# Minibinder mutations against a putative phosphate transport regulator

The starting design was an 84-residue helical minibinder, modelled with its first two helices against a putative phosphate transport regulator from Desulfovibrionaceae. The target sequence may represent only one domain of that protein.

Target: MFLRVPFFGLLSSHSPLRQLLDHYDKISDGVKLMEESLECYIGGEGHCKAFEDLTREVDVLEDQADKIKRSIRNHLPRGLFLPVDRTVFFDYTRRQDNILDEGQKALNVLFVRPLAIPLEFHKEMLEFVGEVTETVKLLRPALESTVELLHGKHYDRAVTKNLIRTVRTSHKVVFKRYHSITSHIYNAEVGFKDFHQLLEFVEEMYSVSHNTEGCADLLRAMIAK

Starting binder: NDEERERREALQLTRQLLQFAQRILQDGDKPTKSDVKIAGRLVRLAARTLDESDDSGSGESRRLRRRIRRLQRIIRREERRLAQ

On binder helix 1, Leu13, Gln16 and Leu17 lay along the target's Cys40, Gly43 and Gly44, with Glu6 reaching target Lys49 and Phe20 extending to target His122 and Leu126. Helix 2 faced a largely acidic surface, where binder Arg41 and Arg48 formed salt bridges with target Glu35 and Glu36, and binder Asp35 paired with target Lys123. Binder Ile38 and Leu45 added nonpolar contact.

All structures and outcomes here were computed, and none was measured in an assay. Each mutant was built from the best design so far, the incumbent, and compared with it.

## Ser34Thr

Binder Ser34, on helix 2, was hydrogen-bonded to target Glu127. Upon mutation to threonine, the complex was predicted to form less readily. The model found no dependable placement for the binder. Threonine keeps the hydroxyl, so its added methyl group may have crowded the site or turned the hydroxyl away.

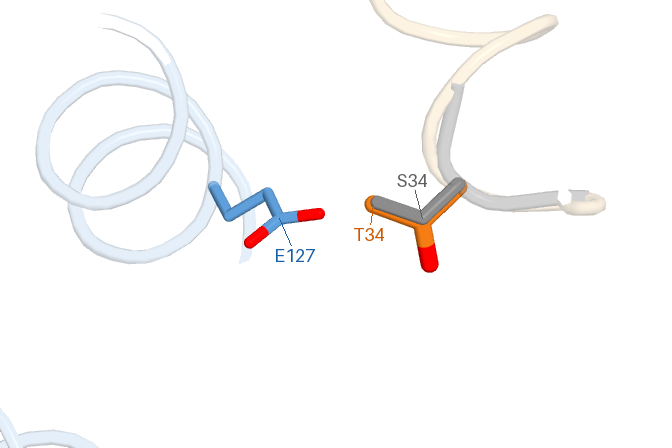
Ser34Thr near target Glu127, overlaid on the incumbent's pose, with the old side chain gray, the new one orange and target residues blue. Only one of the repeated predictions is pictured each time, with dashes for its possible hydrogen bonds; the discussion ignores those that don't recur across predictions.

## Arg48Ala

Binder Arg48, further along helix 2, formed a salt bridge with target Glu36. The alanine variant's predicted engagement with the target faded, and its position became uncertain. Alanine has neither the reach nor the charge to pair with a glutamate, which probably accounted for the loss.

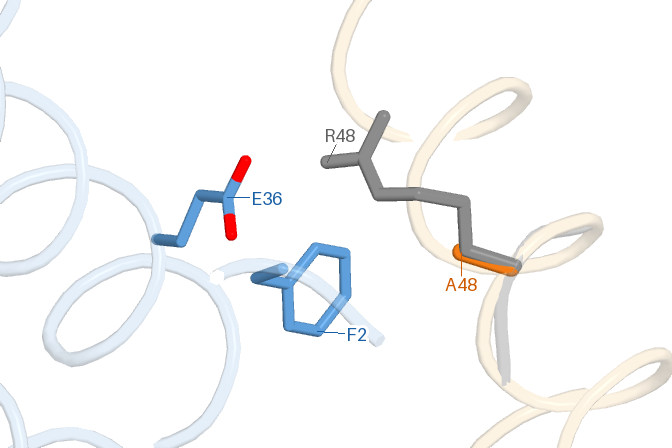
Arg48Ala overlaid on the incumbent's pose, with target Phe2 and Glu36.

## Gly59Ala

Binder Gly59 sat in helix 3 and had no lasting contact with the target. Alanine there seemed to hurt predicted binding, leaving the complex poorly defined. Alanine usually suits a helix better than glycine, and the contacts offered no explanation.

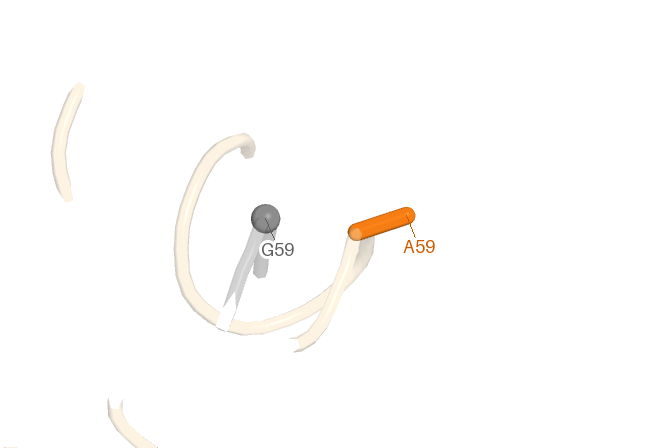
Gly59Ala, with no target residue near enough to draw.

## Glu52Met

Binder Glu52, on helix 2, also lacked a consistent partner on the target. With this acid replaced by nonpolar methionine, predicted affinity was lower than the incumbent's. No reliable binding arrangement emerged, and no lost contact accounted for that.

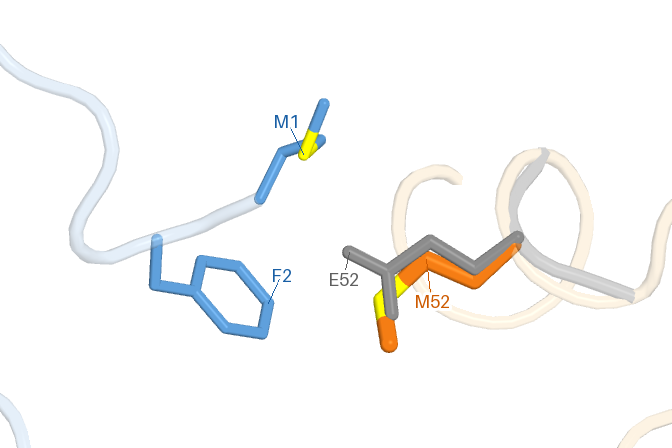
Glu52Met overlaid on the incumbent's pose, with target Met1 and Phe2.

## Leu17Ile

Binder Leu17, on helix 1, rested against target Gly43. Upon the switch to isoleucine, the modelled complex formed less readily and had no well-supported geometry. Glycine has no side chain, so this contact was with the target's backbone. Moving the branch closer to the binder's own backbone may have spoiled a close fit.

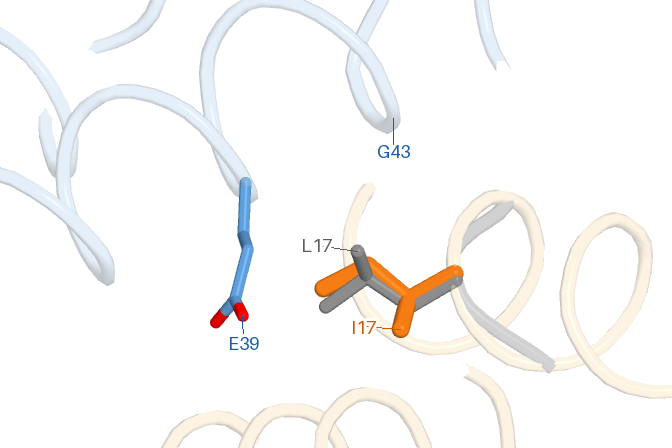
Leu17Ile overlaid on the incumbent's pose, with target Glu39 and Gly43.

## Leu17Phe

This mutant put an aromatic ring in place of the same leucine over target Gly43. Its predicted engagement weakened, and the binder could not be placed with confidence. Together with the isoleucine result, this suggested that the site needed leucine's shape as well as its hydrophobicity.

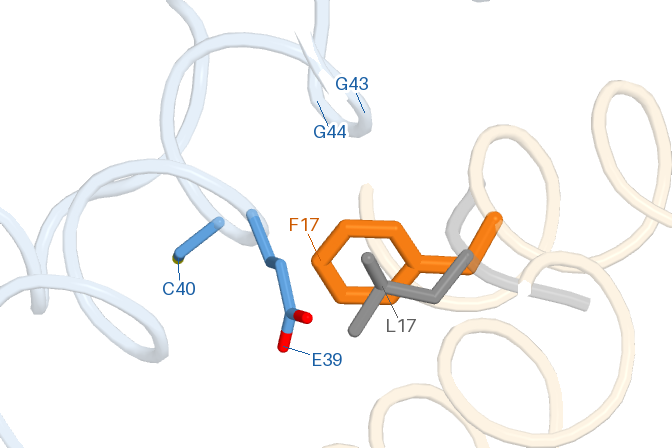
Leu17Phe with target Glu39, Cys40, Gly43 and Gly44.

## Ser34Phe

Here binder Ser34, the hydrogen-bond partner of target Glu127, became phenylalanine. The mutation appeared to harm predicted binding, and the docking was unresolved. The ring removed the hydroxyl and put bulk beside a carboxylate. As with threonine, the position may have had little room for more than serine.

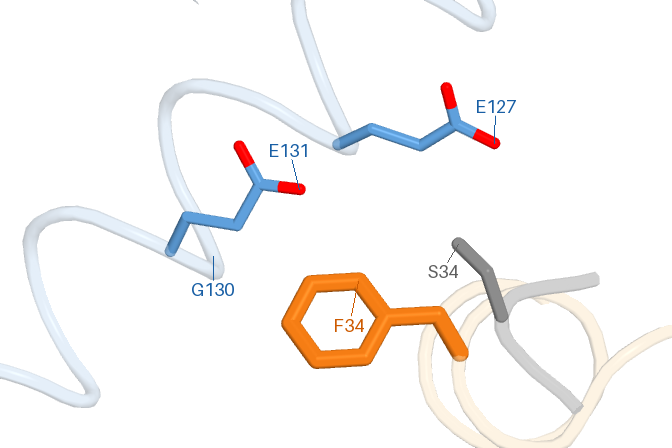
Ser34Phe with target Glu127, Gly130 and Glu131.

## Arg48Glu

This mutation reversed the charge of binder Arg48, which paired with target Glu36. Predicted affinity fell below the incumbent's, with no trustworthy model of the complex. Repulsion between the glutamates may have contributed, but alanine had also lost, so the missing salt bridge was the simplest shared explanation.

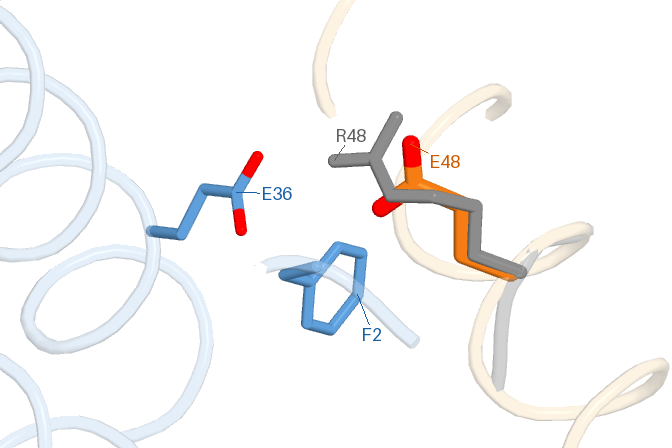
Arg48Glu overlaid on the incumbent's pose, with target Phe2 and Glu36.

## Glu9Leu

Binder Glu9, on helix 1, only grazed target Lys49. With leucine in its place, the complex was predicted to form less readily, and the binder's orientation was left in doubt. The acid may have attracted the lysine at a distance, though so slight a contact was weak evidence.

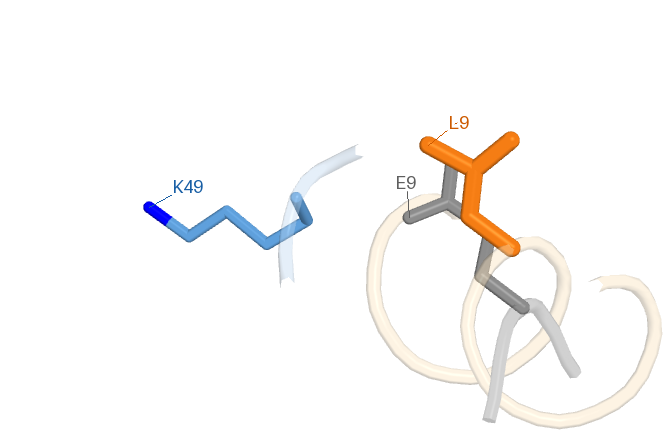
Glu9Leu with target Lys49.

## Ile38Gly

Binder Ile38, on helix 2, lay against target Leu126 and Glu127. The glycine variant's engagement was computed to decline, and it had no convincing placement. Removing the side chain probably uncovered nonpolar surface on Leu126, and glycine may also have loosened the helix.

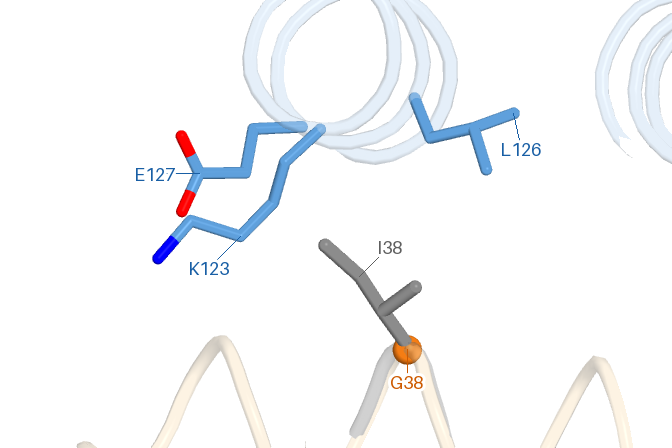
Ile38Gly overlaid on the incumbent's pose, with target Lys123, Leu126 and Glu127.

## Leu45Tyr

Binder Leu45, on helix 2, nestled against target Glu39 and Cys40. Tyrosine seemed to impair predicted binding, and the interface was not reliably modelled. Its ring may have fitted poorly where leucine had sat. However, even mutations without target contacts had unsettled this complex, so the starting interface was perhaps marginal, making any local explanation tentative.

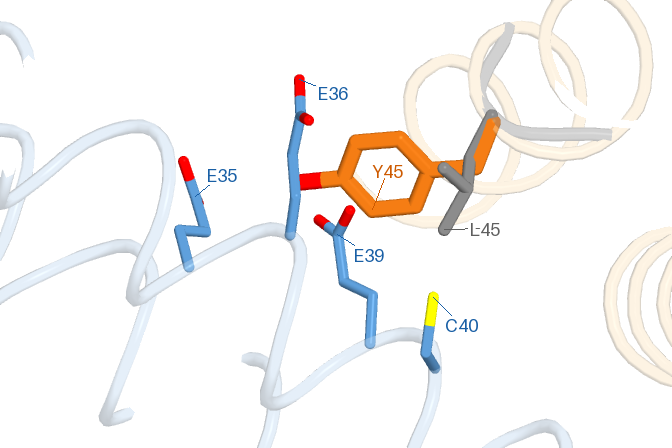
Leu45Tyr overlaid on the incumbent's pose, with target Glu35, Glu36, Glu39 and Cys40.

## Gln16Asn

Binder Gln16, on helix 1, leaned on target Gly44. Asparagine keeps the amide on a side chain one carbon shorter. This variant's predicted affinity was far higher than the incumbent's, and it became the new incumbent.

Asn16 sat against target Gly43 and made a hydrogen bond to its backbone. The neighbouring contacts shifted too: binder Leu13 gained contact with Gly43 as Leu17 lost it, and binder Phe20 reached target Ile42. The shorter side chain probably held its amide at a suitable distance from the exposed backbone, helping helix 1 settle into one position.

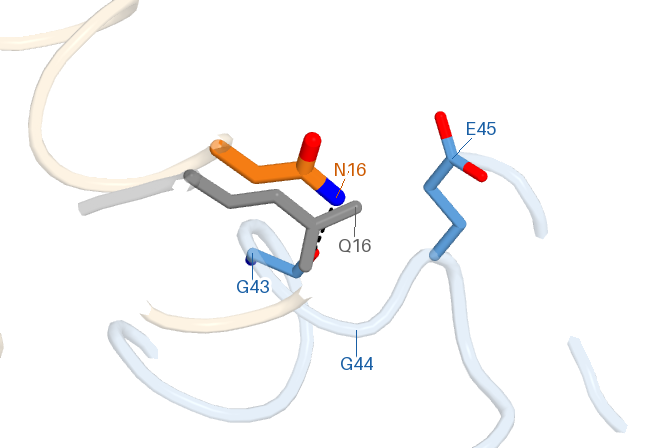
Gln16Asn with target Gly43, Gly44 and Glu45.

## Leu13Tyr

In the incumbent carrying Asn16, binder Leu13 covered target Cys40 and Gly43. Upon mutation to tyrosine, the complex was predicted to form far less readily, and the binder no longer had a dependable position. The larger ring may have held helix 1 off the target, disturbing the nearby Asn16 hydrogen bond.

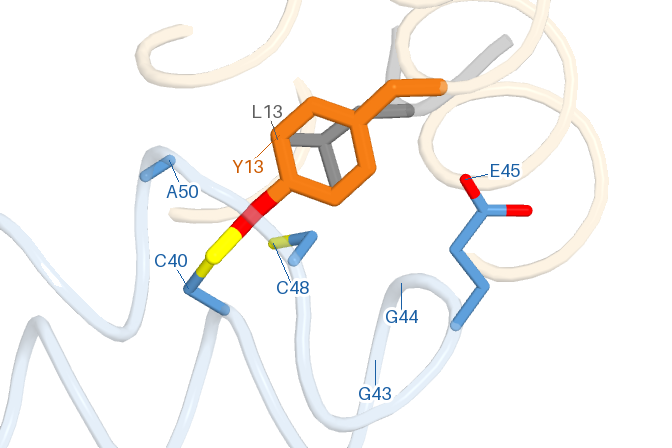
Leu13Tyr with target Cys40, Gly43, Gly44, Glu45, Cys48 and Ala50.

## Leu42Met

Binder Leu42, on helix 2, touched target Glu39. The methionine variant's predicted engagement faded sharply. Met42 kept the Glu39 contact and also reached target Leu126, so the contacts alone did not explain the loss. A flexible, unbranched chain may have supported the local packing less well than leucine.

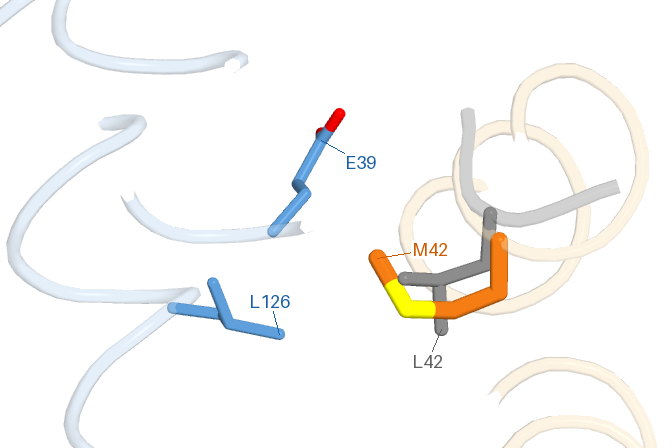
Leu42Met with target Glu39 and Leu126.

## Leu45Met

Binder Leu45 now spanned target Glu36, Glu39 and Cys40. Methionine there seemed to hurt predicted binding severely. Met45 still touched Glu36 and Cys40 but no longer met Glu39. Since tyrosine had also lost, leucine's compact, branched end probably filled this site better than either longer side chain.

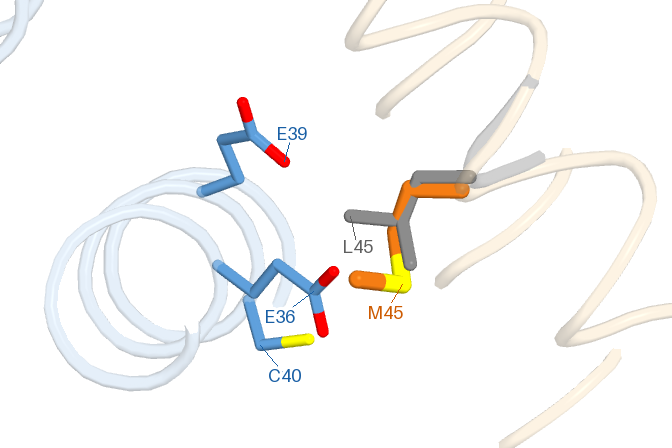
Leu45Met with target Glu36, Glu39 and Cys40.

## Ser34Arg

In the incumbent, binder Ser34 only brushed target Glu127. With arginine there, predicted affinity was far lower, and no credible bound arrangement was found. The chance of a salt bridge did not make up for the change. All three replacements were larger than serine, which pointed to crowding as a possible common cause.

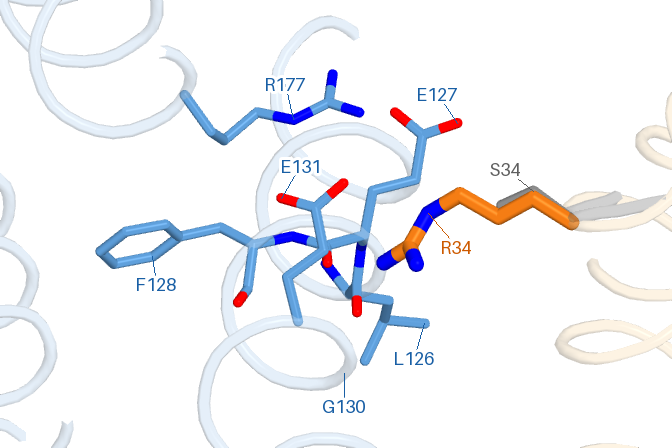
Ser34Arg overlaid on the incumbent's pose, with target Leu126, Glu127, Phe128, Gly130, Glu131 and Arg177.

## Phe20Leu

Binder Phe20, on helix 1, pressed against target Ile42, His122 and Leu126. Upon mutation to leucine, the complex was predicted to form more readily, and this mutant became the incumbent.

Leu20 made only light contact with those residues. Elsewhere, binder Leu17 came to rest on target Glu39, and binder Leu42 on target Leu126. The ring may have acted as a spacer, so that a smaller side chain let the surrounding leucines settle closer.

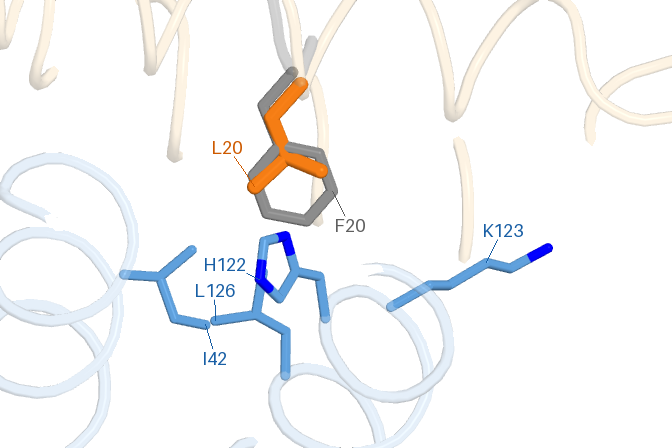
Phe20Leu with target Ile42, His122, Lys123 and Leu126.

## The best design

The best design was Gln16Asn/Phe20Leu. Its interface was modelled with confidence, and it was predicted to bind far better than the starting design.

Final binder: NDEERERREALQLTRNLLQLAQRILQDGDKPTKSDVKIAGRLVRLAARTLDESDDSGSGESRRLRRRIRRLQRIIRREERRLAQ

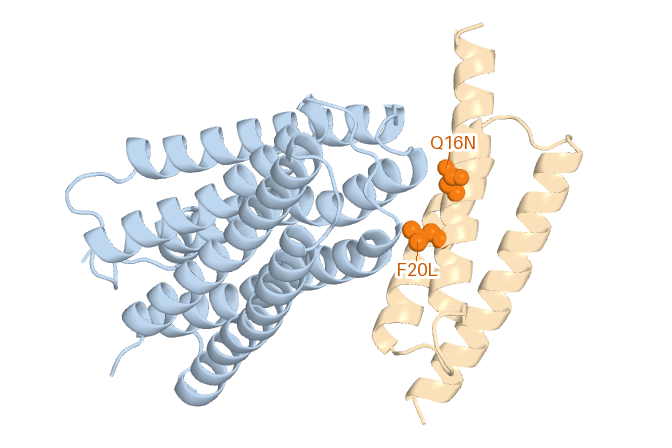
The final complex, with the target pale blue, the binder pale orange and the side chains changed by Gln16Asn/Phe20Leu as orange spheres.

## What the target wants from a binder

The predictions favored a close fit over the backbone at target Gly43, with a short amide at binder position 16 to hydrogen-bond to it and leucine at position 13 alongside. Around target Glu39, Cys40 and Leu126, they favored medium-sized, branched nonpolar side chains: binder Leu17, Leu42, Leu45 and Ile38. Leucine was also preferred to phenylalanine at binder position 20, despite touching the target less.

Complementary charges bordered that packing. Binder Arg48 paired with target Glu36, and both of its replacements lowered predicted affinity. In the final model, binder Arg41 bridged to target Glu35 and Glu39, binder Asp27 and Asp35 paired with target Lys123, binder Ile24 lay against that same lysine, and binder Glu6 met target Lys49. Those positions were never mutated, so their individual importance remained unknown, as did the cost of binder Asp35 lying near the like-charged target Glu127.

The predictions argued against aromatic rings at binder positions 13, 17, 20 and 45, isoleucine at 17, methionine at 42 and 45, glycine at 38, and enlarging Ser34. They favored keeping the binder's arginine opposite target Glu36 and choosing side chains compact enough to let both helices lie close to the target.